The starting design is a nanobody directed at a NUDIX hydrolase from Burkholderia. It sits side-on, using its framework as well as its CDR loops. Structures and changes in binding are all predicted here, and none has been measured.

Target: MKERATVLCRRGDRILLVARLNARWALPGGKPQCGESLRDAARRELLEETGLACGHARYLFRIAGTHKLHHVFLAEIDADATARPANEIAHCARIDRESLGSLHCSQPTPLIVELAFDWLRQPRLVPGVIGHDMFADIAA

Starting design: QVQLQESGGGLVQAGGSLRLSCAASGSISSIYILTWYRQAPGKQREWVATMISGRITDYASSVEGRFTLSRDNAKNTVYLQMNSLKPEDTAVYYCNLQVGLRDYWGQGTQVTVSS

Backbone model:
């Protein structure tokens, strides 16, 4: 199963999504390059796909999709930064959570968003204090 | 097949207003995404605003409070009302419509804001 750095950028209940031309919407992200950490891949893919520079990429959790293991990071972005689709990405937009059901998204995207917001709302509800620290070490 | 036509661009002084239109020909599914992008000379295209099935989702920070999306259901047209225009808003404005997994692009309309 291929590993992917998957990036959540949010502004309130709105999430940055991207899409290639004629393709499903997804969270920004991609596969790490040789010798690259998943955290560095998260920051690089966000910049390459959207033009957004990330100061910190905080590891949240991992989740298996059909063909990929998603390592989900929260990206901290300046409030006045403007998204610019680049590389193979034709579209970027901030989309409110309630509109995700109206989009053709990649299979894990709506679930990842739901879990990420639940995780951020209740950081003390621990799917394992050990697991959280272990996931952070694995992502590094 | 769907064809898009943007209109409403032009030359305006700073502080002025323009209303862009994106008119779609043909039948559109009840589920669609309409996005405005803009591209200034020598710069990458940037996201401006998105509407999903008639509901506005968000605006770029640089235009929030000044630009407003709306739809006229009877005319199958989406509008971008641009107020308090600034020279940095000068660009070609494109509308994009996604229906299912298909993309449709307009040819763009020039907006020029003089100081």
């Amino acid at each position: 199963m291929k590993e992917r750095a998957t990036v959540l950028c949010r502004r309130g209940d709105r999430i940055l999504l991207v899409a290639r031309l004629n393709a499903r919407w997804a969270l920004p992200g991609g596969k790490p390059q040789c010798g690259e950490s998943l955290r560095d891949a998260a920051r690089r893919e966000l910049l390459e796909e959207t033009g957004l520079a990330c100061g910190h990429a905080r590891y949240l959790f991992r989740i298996a999709g059909t063909h990929k293991l998603h390592h989900v990071f929260l990206a901290e972005i300046d409030a006045d930064a403007t998204a610019r689709p680049a590389n193979e990405i034709a579209h970027c937009a901030r989309i409110d959570r309630e509109s995700l059901g109206s989009l053709h998204c990649s299979q894990p995207t709506p679930l990842i968003v739901e879990l990420a917001f639940d995780w951020l709302r209740q950081p003390r509800l621990v799917p394992g204090v050990i697991g959280h620290d272990m996931f952070a070490d694995i992502a590094a | 097949q769907v064809q898009l036509q943007e209109s409403g661009g032009g030359l305006v002084q700073a502080g002025g207003s323009l209303r862009l239109s994106c008119a779609a020909s043909g039948s559109i599914s009840s589920i669609y995404i309409l996005t405005w992008y803009r591209q200034a000379p020598g710069k990458q295209r940037e996201w401006v605003a998105t509407m999903i099935s008639g509901r506005i989702t968000d605006y770029a920070s640089s235009v929030e409070g000044r630009f407003t999306l709306s739809r006229d259901n009877a005319k199958n047209t989406v509008y971008l009302q641009m107020n308090s225009l600034k020279p940095e808003d000068t660009a070609v404005y494109y509308c994009n419509l996604q229906v299912g997994l298909r993309d449709y692009w307009g040819q763009g309309t020039q907006v020029t804001v003089s100081s």

Numbering runs sequentially along each chain, not by an antibody scheme. The binder's framework lies against the target's Ala83 to Pro85 and the strand around His91. CDR2 follows that strand to Asp96, CDR3 meets the target's Leu21 to Trp25, and CDR1 reaches its Leu103. Each mutant is compared with the reference, the best design so far.

## Mutant 1: I52T

I52T, in CDR2, comes out behind in the prediction. The binder's Ile52 packs against the target's Ile95 and Leu103, a patch that a smaller, polar threonine probably covers less well. The nanobody shifts to another pose, where Thr52 only grazes the target's Ile63.

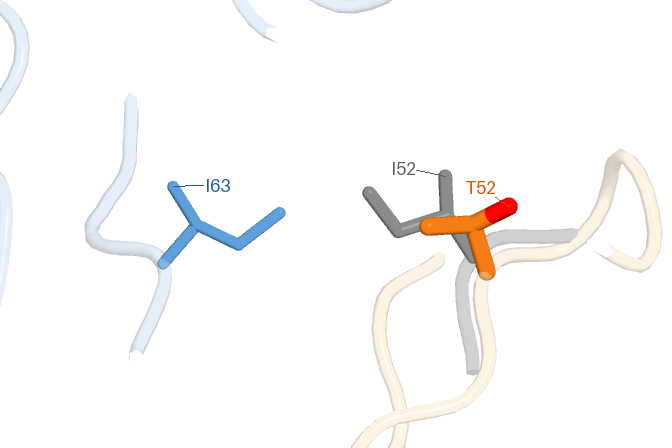
I52T in the new pose with the old binder overlaid, showing the old side chain in gray, the new one in orange and the target's Ile63 in blue. In every panel, a dashed line is a polar contact in that particular model; the text counts only contacts that most of the models share.

## Mutant 2: I56W

With I56W, also in CDR2, the nanobody is far less likely to bind, by the model. Its Ile56 has no lasting contact to lose, yet the mutant finds no reliable pose. The bulky indole may disturb a loop whose neighboring residues do hold the target.

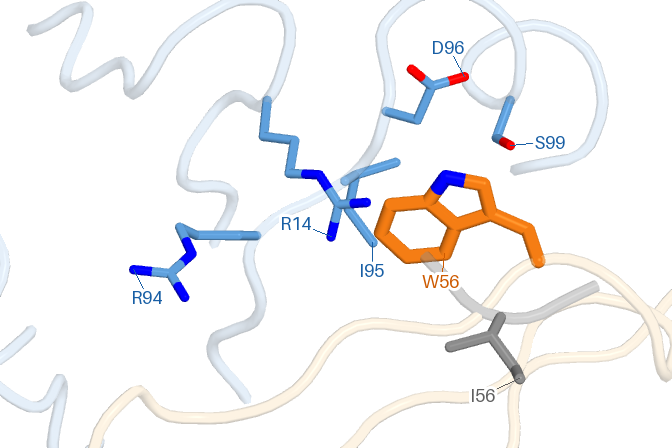
I56W beside the target's Arg14, Arg94, Ile95 and Asp96.

## Mutant 3: T57I

T57I is predicted to impair binding severely. The binder's Thr57, in CDR2, packs on the target's Ile95 and hydrogen-bonds to the backbone of Arg94, while its own backbone bonds to the target's Arg14. Isoleucine lacks the hydroxyl, which may be part of why no convincing pose emerges.

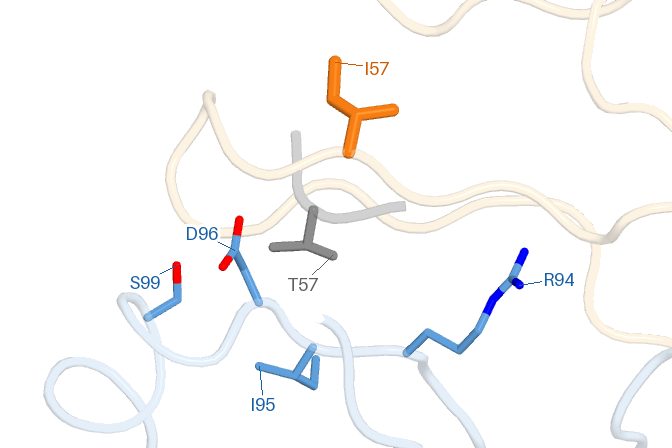
T57I with the target's Arg94, Ile95, Asp96 and Ser99.

## Mutant 4: D103Y

D103Y, in CDR3, falls far behind in the prediction. The binder's Asp103 rests against the target's Leu21 and His91 and hydrogen-bonds with Asn22 and His91. A large aromatic ring probably cannot replace a compact carboxylate in this network, and the model cannot place the mutant with confidence.

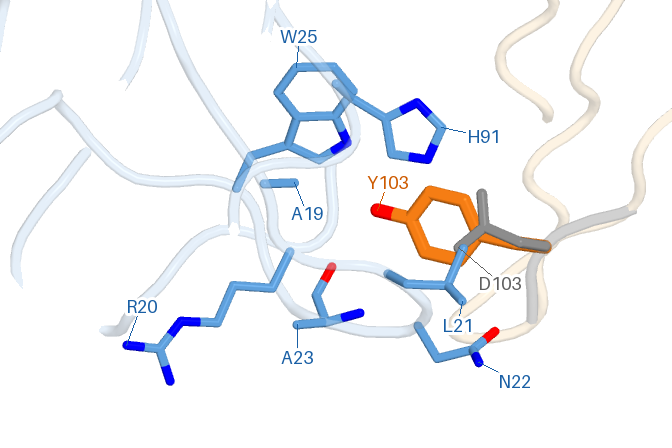
D103Y laid onto the reference pose, near the target's Leu21, Asn22 and His91.

## Mutant 5: L101S

The L101S mutant is predicted to bind much more weakly. Leu101, in the binder's CDR3, lies against the target's Ala23, Arg24 and His104. Serine offers little nonpolar surface to pack there, a plausible reason why the pose becomes uncertain.

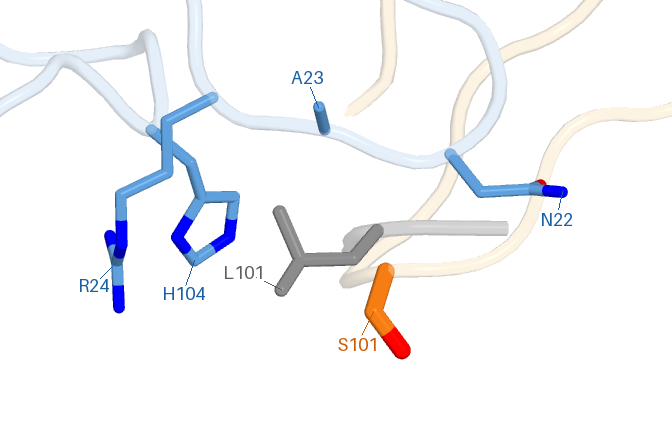
L101S overlaid on the reference pose, with the target's Ala23, Arg24 and His104.

## Mutant 6: R55K

R55K makes binding far less likely, by the model. The binder's Arg55, in CDR2, forms a salt bridge with the target's Asp96 and a hydrogen bond with Ser99. Lysine keeps the charge but yields no dependable pose, suggesting that arginine's reach and multiple hydrogen-bond donors matter.

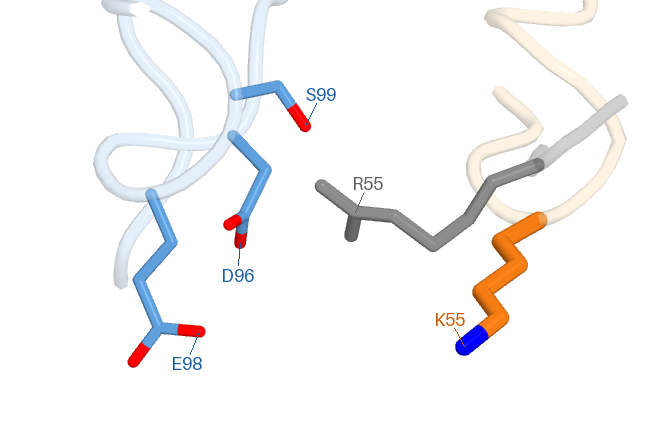
R55K facing the target's Asp96, Glu98 and Ser99.

## Mutant 7: L101T

L101T comes out far behind in the prediction. Threonine has one more methyl group than serine, but again the nanobody has no settled pose. Both results suggest that covering the target's Ala23, Arg24 and His104 takes a longer, more hydrophobic side chain.

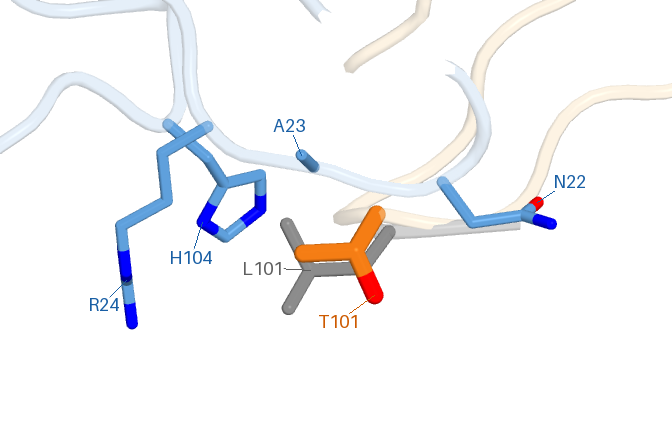
L101T placed on the reference pose, beside the target's Ala23, Arg24 and His104.

## Mutant 8: I31Q

I31Q, in CDR1, is predicted to improve binding greatly and becomes the reference. Old and new side chains alike only brush the target's Ser102, so the contacts do not explain the gain. A polar amide may simply suit this edge of the interface better than a hydrocarbon.

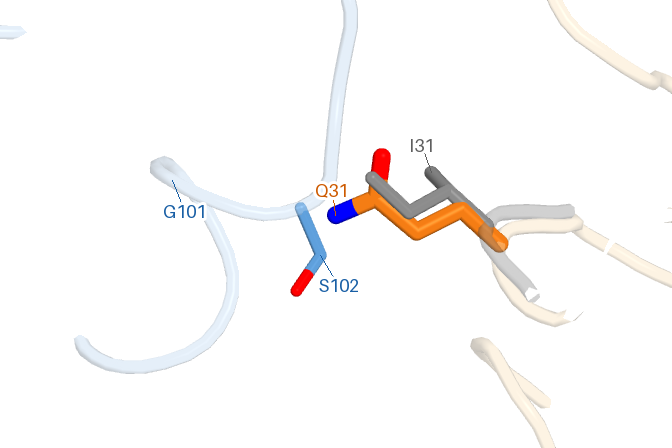
I31Q next to the target's Gly101 and Ser102.

## Mutant 9: N96L

With N96L, at the base of CDR3, predicted binding is much weaker. The binder's Asn96 packs against the target's His91, which also hydrogen-bonds to the binder's Tyr37 and Asp103. Leucine may fit poorly in this polar cluster, and no trustworthy pose is found.

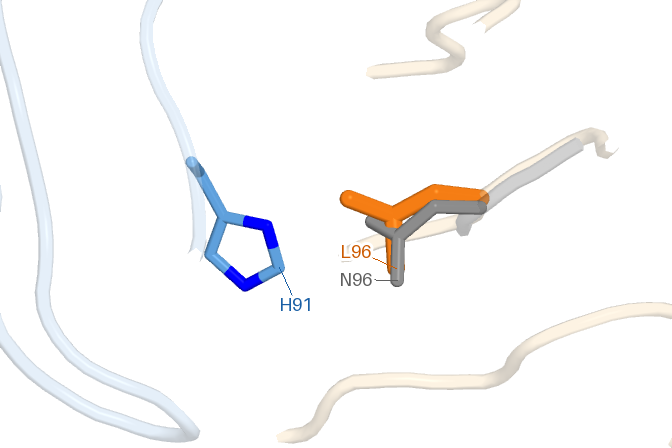
N96L and the target's His91.

## Mutant 10: I33V

I33V, in CDR1, comes out ahead in the prediction, and the reference now carries it along with I31Q. The binder's Ile33 packs on the target's Trp25 and Leu103, which the shorter valine only skims. However, the binder's Gln31 gains a hydrogen bond to the backbone of the target's Ser102, and Thr57 regains packing on the target's Ile95. Trimming one carbon may let the neighboring residues settle better.

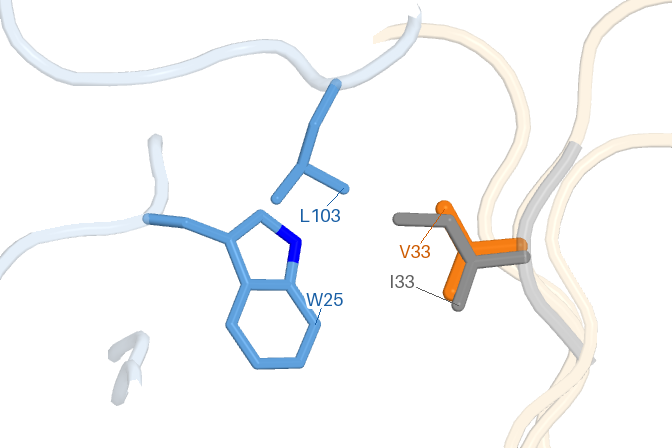
I33V with the target's Trp25 and Leu103.

## Mutant 11: I56L

I56L is predicted to impair binding sharply. The new leucine makes just a glancing contact with the target's Asp96. The binder's Gln98 gains packing on the target's Trp25, but Thr57 loses its packing on the target's Ile95. Taken with I56W, this suggests that the β-branched isoleucine helps shape CDR2.

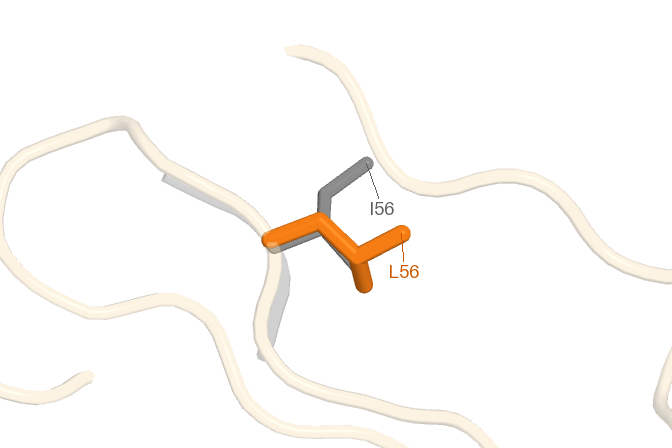
I56L, with no target residue close enough to be drawn.

## Mutant 12: Q98H

The model rates Q98H, in CDR3, as much less likely to bind. The binder's Gln98 hydrogen-bonds to the target's Trp25, whereas histidine packs on that ring and bonds to the backbone of Ala23. The binder's Val33 and Ser61 gain contacts, but Tyr37 loses its hold on the target's His91, and Gln31 its bond to the target's Ser102. Those losses apparently outweigh the gains.

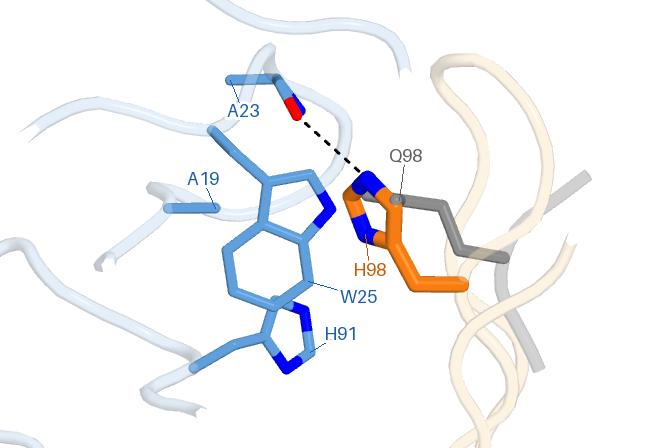
Q98H among the target's Ala19, Ala23, Trp25 and His91.

## Mutant 13: T57V

T57V is predicted to bind more weakly than the reference. Valine matches threonine's shape and keeps the contacts with the target's Arg14 and Ile95, but it cannot hydrogen-bond to the backbone of Arg94. The missing hydroxyl is the likely cause, and a bond regained between the binder's Arg55 and the target's Ser99 does not compensate.

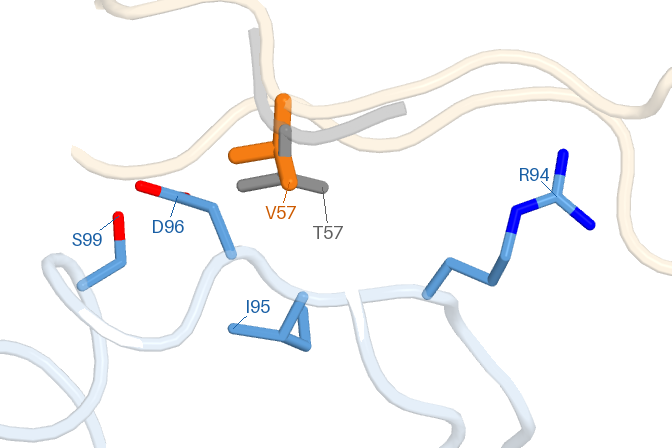
T57V beside the target's Arg94, Ile95 and Asp96.

## Mutant 14: T57I

T57I, now made alongside I31Q and I33V, comes out behind in the prediction. This time a pose holds, with isoleucine packing on the target's Ile95 and Asp96, and the binder's Ile52 reaching the target's Leu103. Yet the bond to the target's Arg94 backbone is gone, as is the one from the binder's Gln31. Extra packing seems a poor substitute.

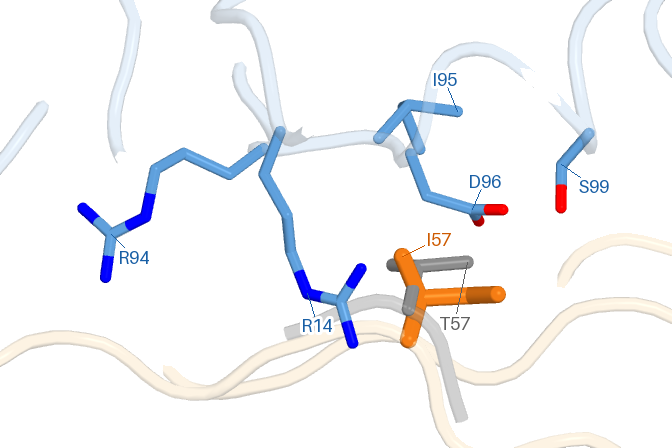
T57I with the target's Arg14, Arg94, Ile95 and Asp96.

## Mutant 15: T57W

T57W makes predicted binding far weaker. Tryptophan removes the hydroxyl that bonds to the target's Arg94 backbone and adds a large ring beside the strand. Crowding probably compounds the lost bond, leaving no credible pose.

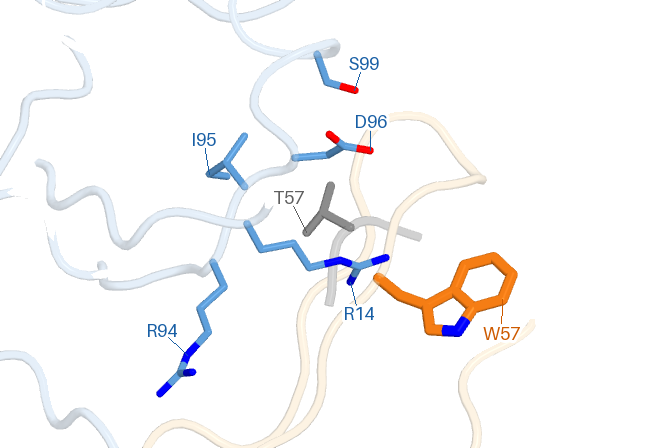
T57W near the target's Arg14, Arg94, Ile95 and Asp96.

## Mutant 16: I52Q

I52Q trails far behind in the prediction. Glutamine still packs on the target's Ile95 and adds a hydrogen bond to the backbone of Asp96, while the binder's Ile56 and Gln98 gain packing. But the binder's Gln31 loses its hydrogen bond, and Tyr37 and Trp47 lose packing on the target's His91 and Cys92, respectively. As with I52T, a polar residue here seems to unsettle the wider interface.

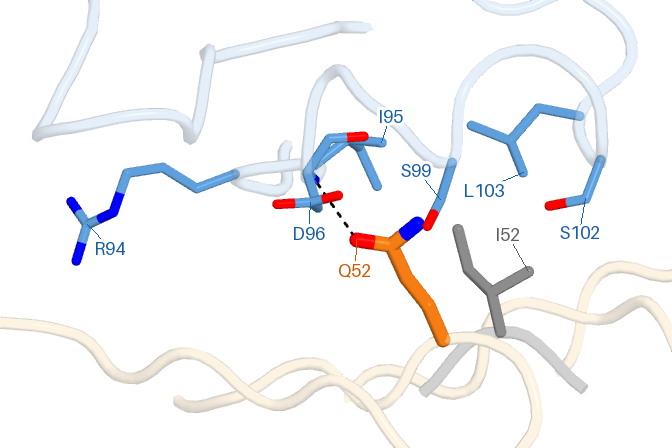
I52Q with the target's Ile95, Asp96 and Leu103.

## The resulting design

The best design carries I31Q and I33V. It has a confidently modelled interface and is predicted to bind much more tightly than the starting design.

Final design: QVQLQESGGGLVQAGGSLRLSCAASGSISSQYVLTWYRQAPGKQREWVATMISGRITDYASSVEGRFTLSRDNAKNTVYLQMNSLKPEDTAVYYCNLQVGLRDYWGQGTQVTVSS

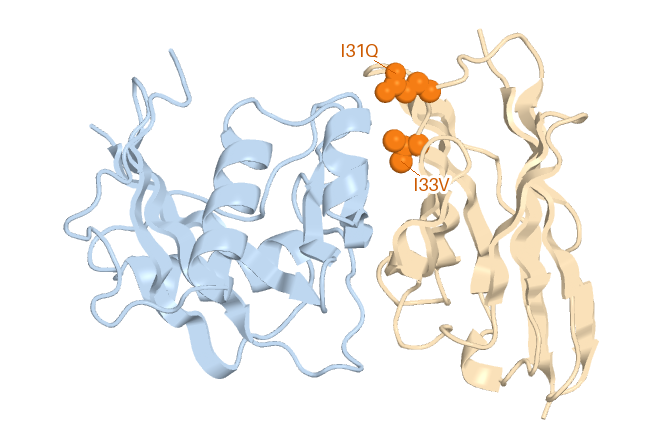
The final complex, with the target in pale blue, the binder in pale orange and the changed side chains as orange spheres.

## What this target wants

The predictions favor a binder that holds the target's strand from His91 to Asp96 with well-matched polar groups. On the binder, that means Thr57's hydroxyl for the target's Arg94 backbone, Arg55 for its Asp96 and Glu98, and the compact Asn96 and Asp103 around its His91. The binder's Gln98 supplies an amide for the target's Trp25.

Hydrophobic side chains are favored at the binder's Ile52, against the target's Ile95, and at Leu101, against the target's Ala23, Arg24 and His104. In CDR1, the model prefers a polar glutamine at 31 and the smaller valine at 33. The binder's Tyr37, Glu46, Trp47, Asp58 and Glu64 add packing or salt bridges, though no edit tests them.

The predictions argue against polar replacements at binder positions 52 and 101, aromatic rings at 56, 57, 98 and 103, and trading Thr57's hydroxyl for packing. Even conservative edits, such as lysine at 55 or leucine at 56, are disfavored, and a new local contact is no assurance of better predicted binding when others are lost elsewhere.